# Recognition of a Hydrophobic Patch on HisH

A phenylalanine on a β-strand marked the binding site on the target, imidazole glycerol phosphate synthase subunit HisH from the Terrabacteria group. Leucine and methionine side chains lay nearby, along with backbone groups available for hydrogen bonding.

Target sequence: MCLAVPAKVVEIKDQLAAVELNGVRRAASLMLLPEAKLGDYVLVHAGFAMQIVEAEEAERIEALRAEMRGAPRTVEHIL

Starting design, a helical minibinder of 69 residues: SDEDEVMAEFNALSPELQAKVMAEFDKHWGSAVDFFRKNPEVLAEYSEERSPEAIFVMLMATLIIRVQQ

Modelled complex:
């Protein structure tokens, strides 16, 4: 039902991570993924990093998410 | 409500998946409450409410997805 958001771990302090997607940083908890390390790609849902994925998988998931949402402002920029 | 929605999703899981969700919930609930009390700005990114009920919804929704992967 809910879509998890792929993001790269760019900073870790204790169980708090900064994750990044498309230049935007968000905070997430690593309590469900204590093994996550800097540079890992993770799926984030509702404030939790829940799964480590390969970079290629993260890219595929983000491409699917973008396709499902439609690209906001895309009409303005495509034409 | 958000609580009702997450419980409906939980109830739709197989008994095996329900058991896995509950085991993970029991394992992490206290830590989740403690984490968001110490990091209220993180909670604010994901919920308008700063309450144990919001934390419950966030953890349960995540675990429901996680056990199906």
């Amino acid at each position: 039902m809910c879509l998890a958001v792929p993001a790269k771990v760019v900073e870790i302090k204790d169980q708090l991570a900064a994750v990044e997607l498309n230049g935007v940083r968000r905070a997430a908890s690593l309590m469900l993924l204590p093994e996550a390390k800097l540079g890992d790609y993770v799926l984030v849902h509702a404030g939790f990093a829940m799964q480590i994925v390969e970079a290629e998988e993260a890219e595929r998931i983000e491409a699917l998410r973008a396709e499902m949402r439609g690209a906001p402002r895309t009409v303005e920029h495509i034409l | 409500s958000d609580e009702d929605e997450v419980m409906a999703e939980f109830n739709a899981l197989s008994p095996e998946l329900q058991a896995k969700v509950m085991a993970e919930f029991d394992k992490h609930w206290g830590s989740a409450v403690d984490f968001f009390r110490k990091n209220p700005e993180v909670l604010a990114e994901y919920s308008e409410e700063r309450s144990p009920e919001a934390i419950f919804v966030m953890l349960m929704a995540t675990l429901i997805i996680r056990v199906q992967q």

All structures and binding outcomes here were computed, and none came from an assay. Each mutant was built on and compared with the current lead, the best design up to that point, beginning with the starting design.

## Leu59 to Ala

The binder's Leu59, in helix 4, lay against the target's Leu32 and Phe48. Shortening it was predicted to diminish binding sharply, and no reliable pose emerged. Alanine probably left a gap between those hydrophobic side chains.

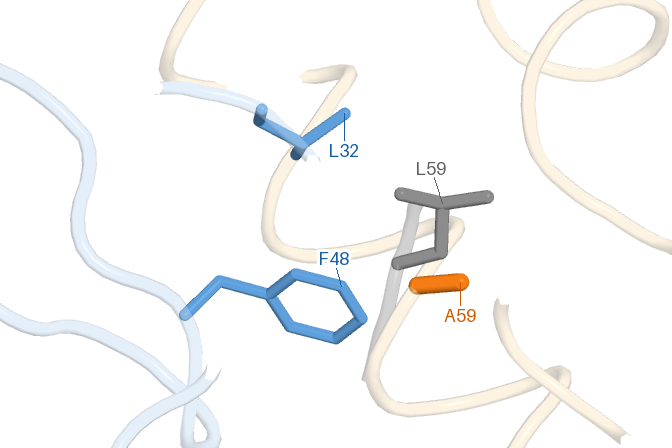
Leu59 to Ala beside Leu32 and Phe48, with the old side chain gray, the new one orange and target residues blue. Each close-up shows one of several predicted models, with close polar atoms joined by dashes; only those that persist from model to model count as bonds in the text.

## Ala32 to Val and Arg66 to Phe

Ala32, in binder helix 2, touched the target's Met31, while Arg66, in helix 4, met the target's Leu32 and hydrogen-bonded to its backbone. The predicted effect was negative, with an uncertain pose. Phenylalanine cannot donate that bond, though valine's bulk may also have mattered.

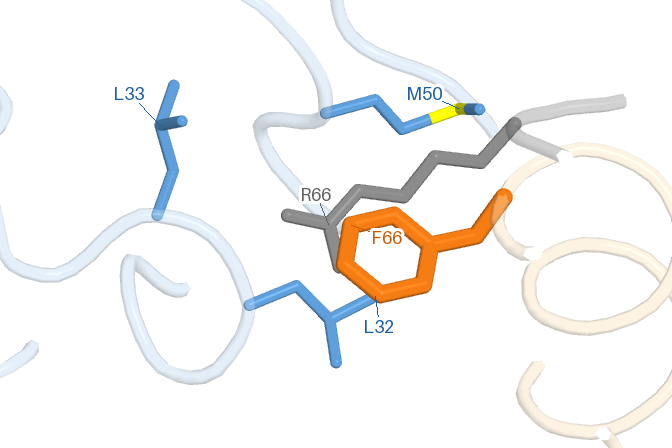
Arg66 to Phe near the target's Leu32, Leu33 and Met50.

## Tyr46 to Phe and Leu63 to Glu

Tyr46, in binder helix 3, hydrogen-bonded to the backbone of the target's Ala27 and covered its Ala46 and Gly47. Leu63, in helix 4, touched the target's Leu32. This mutant was predicted to diminish binding greatly and could not be placed with confidence. Either the missing hydroxyl or a charge beside leucine could have been responsible.

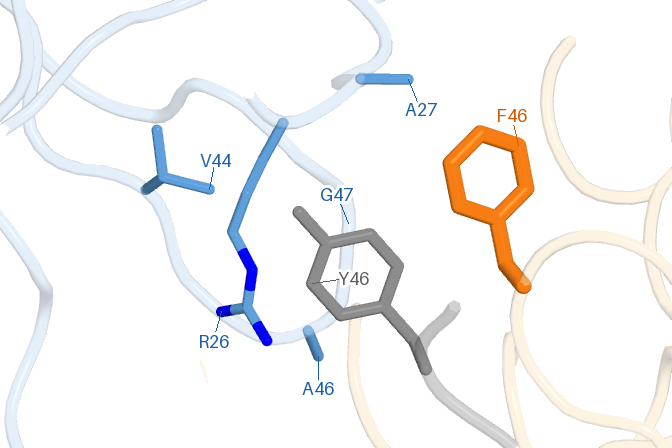
Tyr46 to Phe, overlaid on the earlier pose, near the target's Ala27, Ala46 and Gly47.

## Ala19 to Glu and His28 to Asn

In binder helix 2, Ala19 had no lasting target contact and His28 touched the target's Leu32. Predicted binding was essentially unchanged, and neither swap was kept. Glu19 stayed clear, while Asn28 reached the target's Met31 and Leu32. The binder's Phe35 lost Met31, so the contacts may simply have been traded.

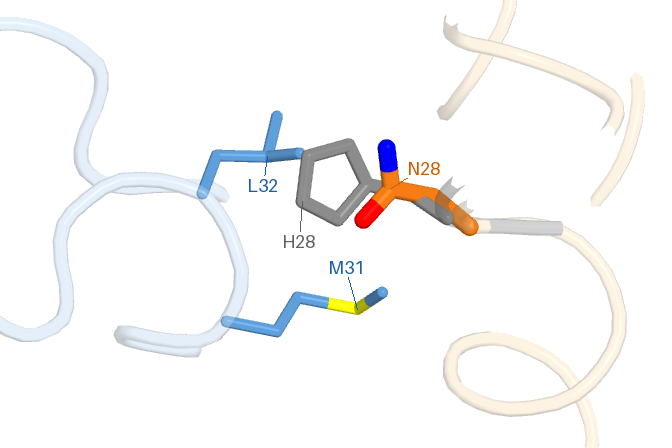
His28 to Asn beside the target's Met31 and Leu32.

## Leu63 to Ile

This swap moved the branch point of a binder side chain resting on the target's Leu32. Its predicted effect was negative. Ile63 held no stable contact, although the binder's Glu45 gained packing against the target's Ala27. Shape apparently mattered as well as hydrophobicity.

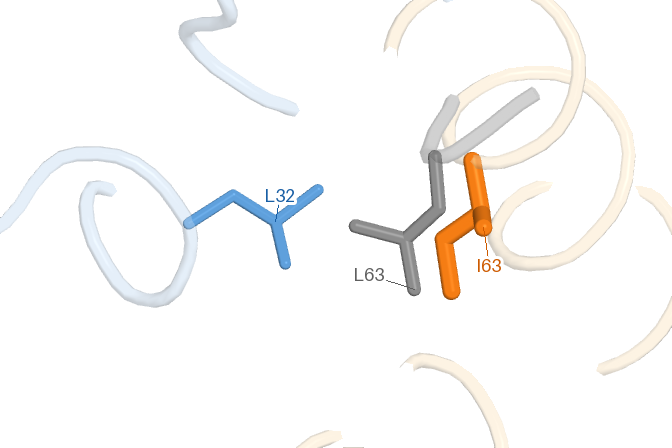
Leu63 to Ile near the target's Leu32.

## Tyr46 to Ile and Ala61 to Ile

The binder's Tyr46 bonded to the target's Ala27 backbone, and Ala61, in helix 4, grazed the target's His45. Together the swaps were predicted to diminish binding severely, leaving no dependable pose. Isoleucine lacks tyrosine's ring and hydroxyl, and might also have crowded position 61.

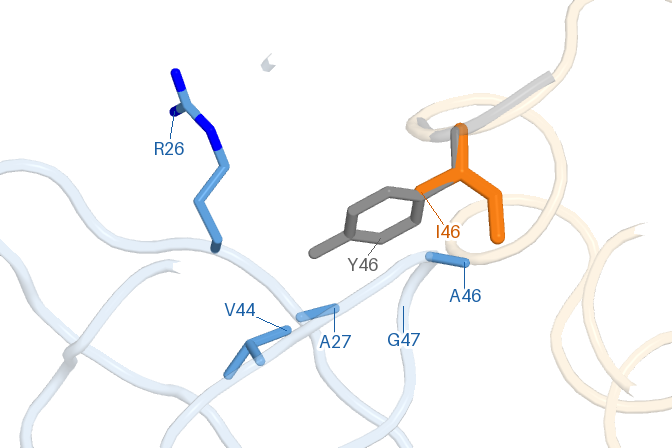
Tyr46 to Ile near the target's Ala27, Ala46 and Gly47.

## Ala32 to Asn

The methyl group of the binder's Ala32 sat against the target's Met31. The predicted effect of replacing it was strongly negative, and the pose became unreliable. A larger, polar side chain probably fitted poorly against methionine.

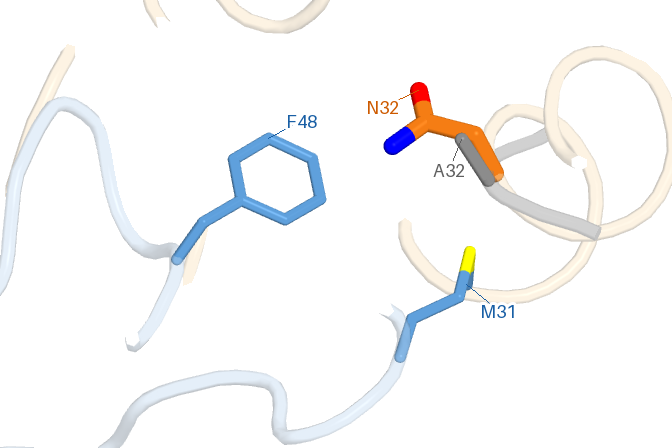
Ala32 to Asn near the target's Met31 and Phe48.

## Asn39 to Leu

Asn39, in the loop after binder helix 2, only brushed the target's Leu16. Leucine here was predicted to diminish binding markedly, with no convincing placement. So faint an original contact did not explain the loss.

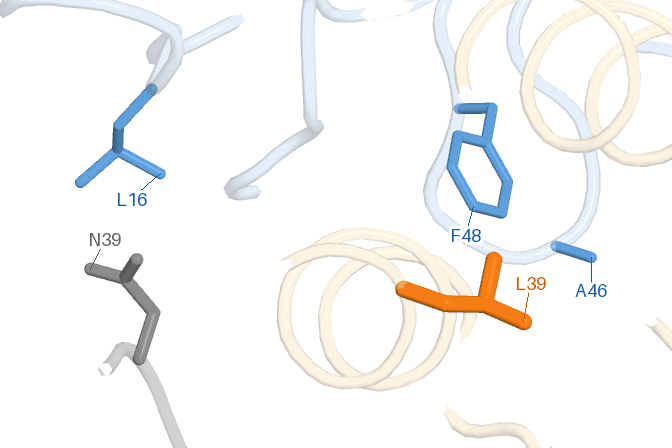
Asn39 to Leu, overlaid on the earlier pose, near the target's Leu16, Ala46 and Phe48.

## Phe36 to His and Tyr46 to Phe

Phe36, in binder helix 2, leaned on the target's Phe48, and Tyr46 bonded to the target's Ala27 backbone. A strongly negative effect was predicted, without a trustworthy pose. Every mutant lacking the Tyr46 hydroxyl had now fared badly, which suggested that it mattered, but each carried a second swap, here a more polar ring beside Phe48.

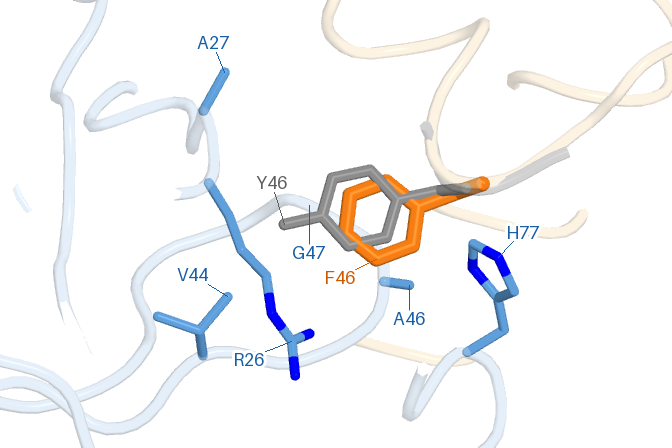
Tyr46 to Phe near the target's Arg26, Ala27, Ala46 and Gly47.

## His28 to Trp and Ile65 to Met

The binder's His28 touched the target's Leu32, while Ile65, in helix 4, contacted the target's His45 and Met50. The pair was predicted to diminish binding substantially and gave no settled pose. Tryptophan may have been too large, but the swaps were not separated.

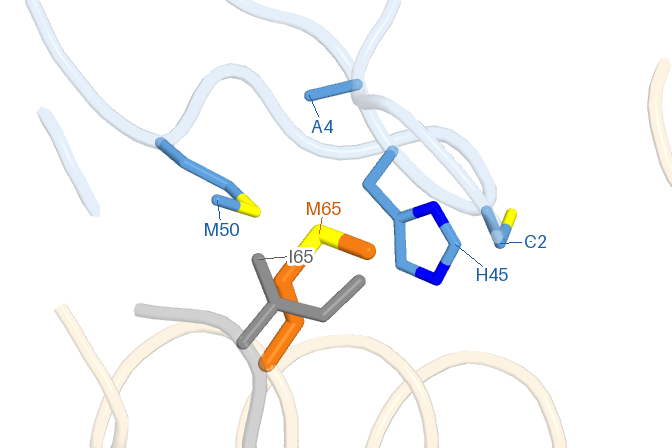
Ile65 to Met near the target's Ala4, His45 and Met50.

## Thr62 to Glu and Gln69 to Thr

Thr62, in binder helix 4, nestled among the target's Leu32, Phe48 and Met50 and hydrogen-bonded to its His45 backbone. The terminal Gln69 skimmed the target's Met50 and Gln51. The predicted effect was heavily negative, and the pose was doubtful. Burying a charge at position 62 seemed the likelier cause.

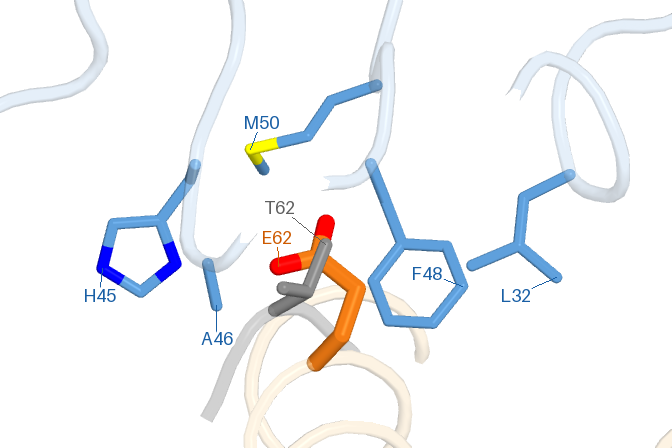
Thr62 to Glu among the target's Leu32, His45, Phe48 and Met50.

## Glu9 to Asp and Val42 to Arg

Glu9, in binder helix 1, touched the target's Met1, and Val42, in helix 3, met the target's Ala27. These swaps were predicted to diminish binding greatly, with no secure placement. Arginine may have overfilled a small nonpolar contact, though the shorter acid could have contributed.

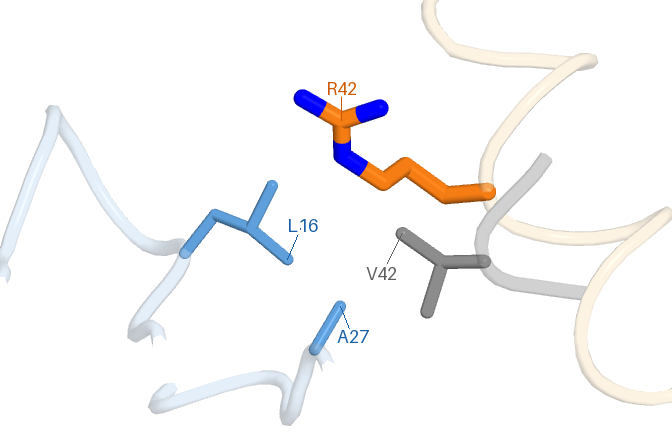
Val42 to Arg near the target's Leu16 and Ala27.

## Leu59 to Trp and Arg66 to Asn

The binder's Leu59 contacted the target's Leu32 and Phe48, and Arg66 bonded to that leucine's backbone. A large negative effect was predicted, and no credible pose remained. Tryptophan could have crowded the patch, and asparagine may have fallen short of the backbone.

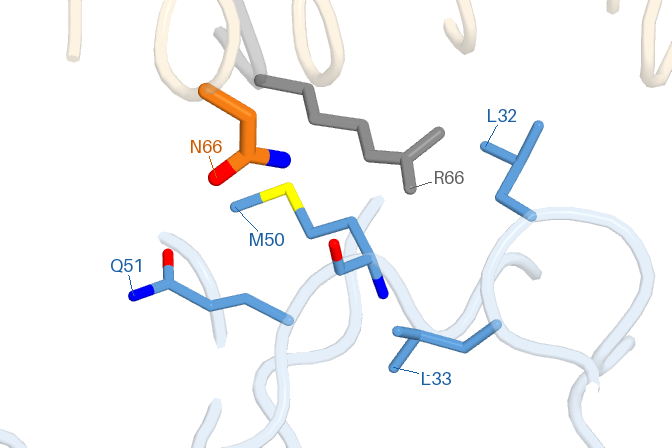
Arg66 to Asn, overlaid on the earlier pose, near the target's Leu32, Met50 and Gln51.

## Phe35 to Trp and Leu59 to Trp

Phe35, in binder helix 2, spanned the target's Gln15, Leu16, Ser29 and Met31, while Leu59 met its Leu32 and Phe48. Enlarging both was predicted to diminish binding steeply and left the pose unresolved. Either site may have lacked room for tryptophan.

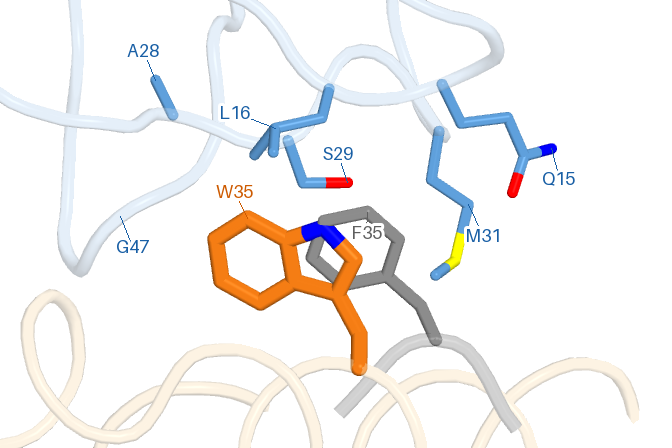
Phe35 to Trp near the target's Gln15, Leu16, Ser29 and Met31.

## Asn39 to Phe

The binder's loop residue Asn39 made only glancing contact with the target's Leu16. Phenylalanine was predicted to boost binding, and this mutant became the current lead. Its ring settled against Leu16. Since leucine had fared badly here, the gain probably reflected the ring's shape or reach more than hydrophobicity alone.

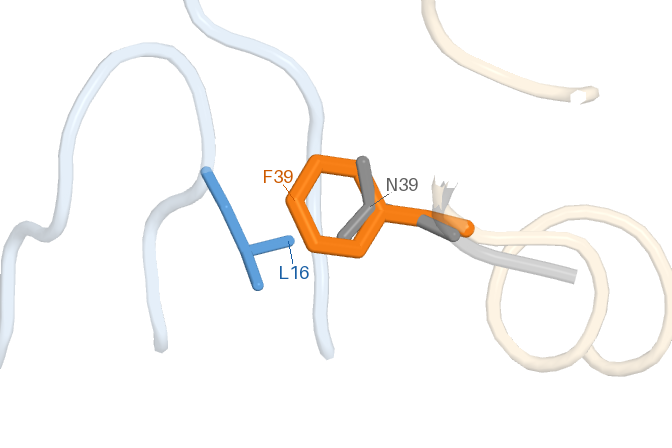
Asn39 to Phe beside the target's Leu16.

## Glu45 to Phe and Ala61 to Ser

Glu45, in binder helix 3, hydrogen-bonded to the target's Ala27 backbone, and Ala61 grazed the target's His45. The predicted effect was positive, and both swaps joined the current lead. Phe45 gave up that bond and lay against the target's Arg26, while Ser61 hydrogen-bonded to His45, which the binder's Thr62 now also packed against. Aromatic rings pair well with arginine, and serine adds a hydroxyl with little bulk, so either could have helped.

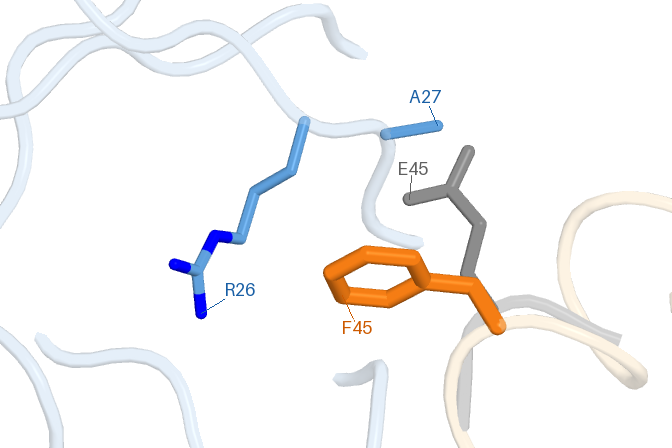
Glu45 to Phe near the target's Arg26 and Ala27.

## Phe36 to Tyr and Ile65 to Met

In the current lead, Phe36 touched the target's Phe48, and Ile65 its Met1, His45 and Met50. The combination was predicted to boost binding and was carried forward. Tyr36 kept Phe48 and added a hydrogen bond to the target's Gly47 backbone, while Met65 exchanged Met1 for the target's Ala4.

Elsewhere, the binder's Ser31, Ala32 and Arg66 gained packing on the target's Met31, Phe48 and Met50, respectively, while Thr62 lost its packing on His45 and Arg66 on Leu32. The new hydrogen bond was a plausible benefit, but neither swap was tested alone. Methionine's presence here suggested that Trp28 had been the earlier liability.

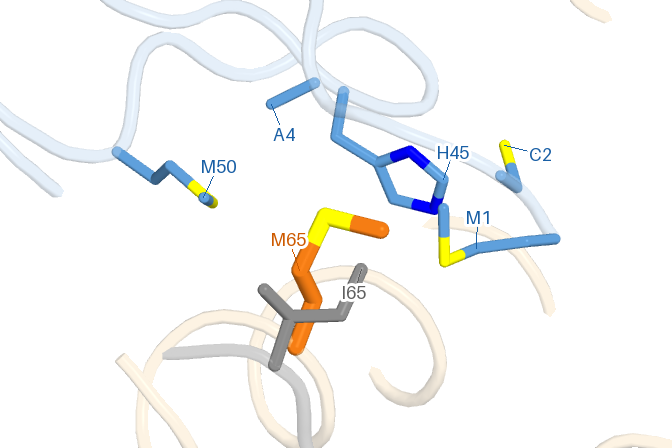
Ile65 to Met near the target's Met1, Ala4, His45 and Met50.

## Lys38 to Asn and Phe45 to Glu

Lys38, in binder helix 2, had no persistent target contact, and Phe45 rested on the target's Arg26. The predicted effect was strongly negative, even though Glu45 still packed against Arg26 and formed a salt bridge with it. The binder's Phe35 shifted from the target's Gln15 and Met31 toward its Ala28 and Gly47, and His28 replaced the binder's Ala32 against Met31. This rearrangement may have outweighed the charge pairing.

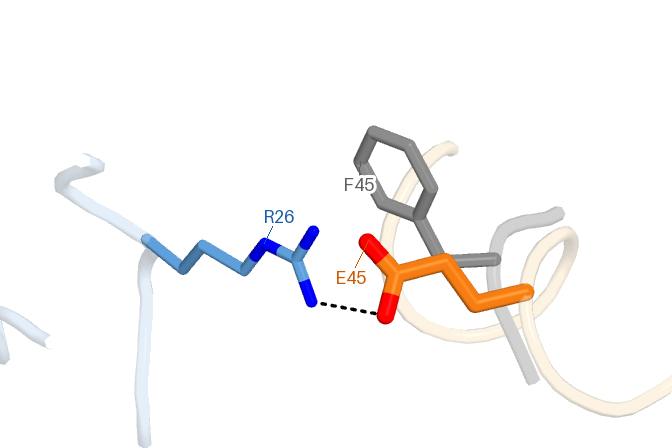
Phe45 to Glu beside the target's Arg26, with the old binder overlaid on the new pose.

## Lys38 to Asn

Here the binder's Lys38, with no regular hold on the target, was changed alone. The swap was predicted to diminish binding drastically. Asn38 also stayed clear, yet helix 2 contacts shifted much as before, and the binder's Tyr36 lost its bond to the target's Gly47. Asparagine, a poorer helix former, may have disturbed the end of the helix. This swap could thus account for the preceding loss without implicating Glu45.

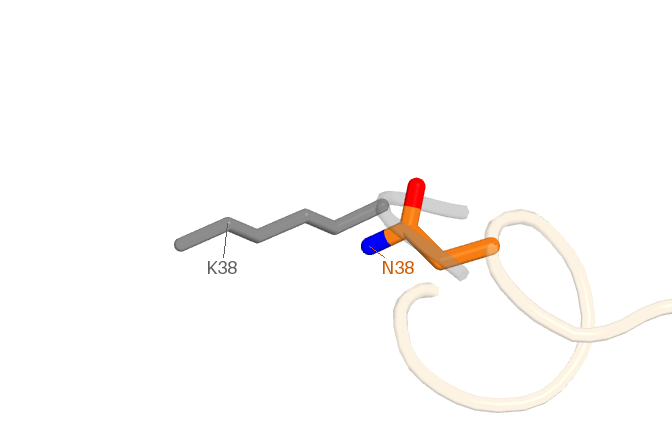
Lys38 to Asn, with no target residue close enough to be drawn.

## The resulting design

The best design carried Phe36 to Tyr, Asn39 to Phe, Glu45 to Phe, Ala61 to Ser and Ile65 to Met. Its interface was modelled with confidence, and its predicted binding far surpassed that of the starting design.

Final sequence: SDEDEVMAEFNALSPELQAKVMAEFDKHWGSAVDFYRKFPEVLAFYSEERSPEAIFVMLMSTLIMRVQQ

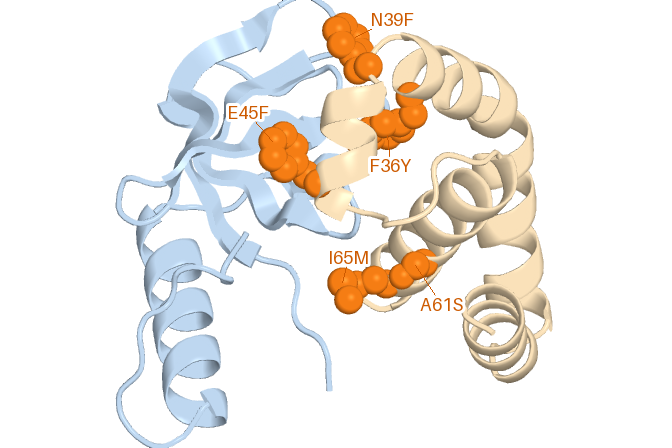
The final complex, with the target pale blue, the binder pale orange and side chains changed from the start as orange spheres.

## What the target asked of a binder

The predictions favored close nonpolar packing around the target's Leu32, Phe48 and Met50, with leucine at binder positions 59 and 63, threonine at 62 and methionine accepted at 65. Small Ala32 suited the target's Met31, Val42 its Ala27, and Phe35 and Phe39 its Leu16. Binder Tyr36, Tyr46, Thr62 and Arg66 supplied hydrogen bonds to the target backbone, while Phe45 and Ser61 engaged the target's Arg26 and His45. Much of this evidence came from paired swaps.

Single swaps argued against alanine at binder position 59, isoleucine at 63, leucine at 39 and asparagine at 32 or 38, even though Lys38 lay off the interface. More tentatively, the predictions favored keeping the Tyr46 hydroxyl and keeping tryptophan and new charges out of the closely packed hydrophobic contacts.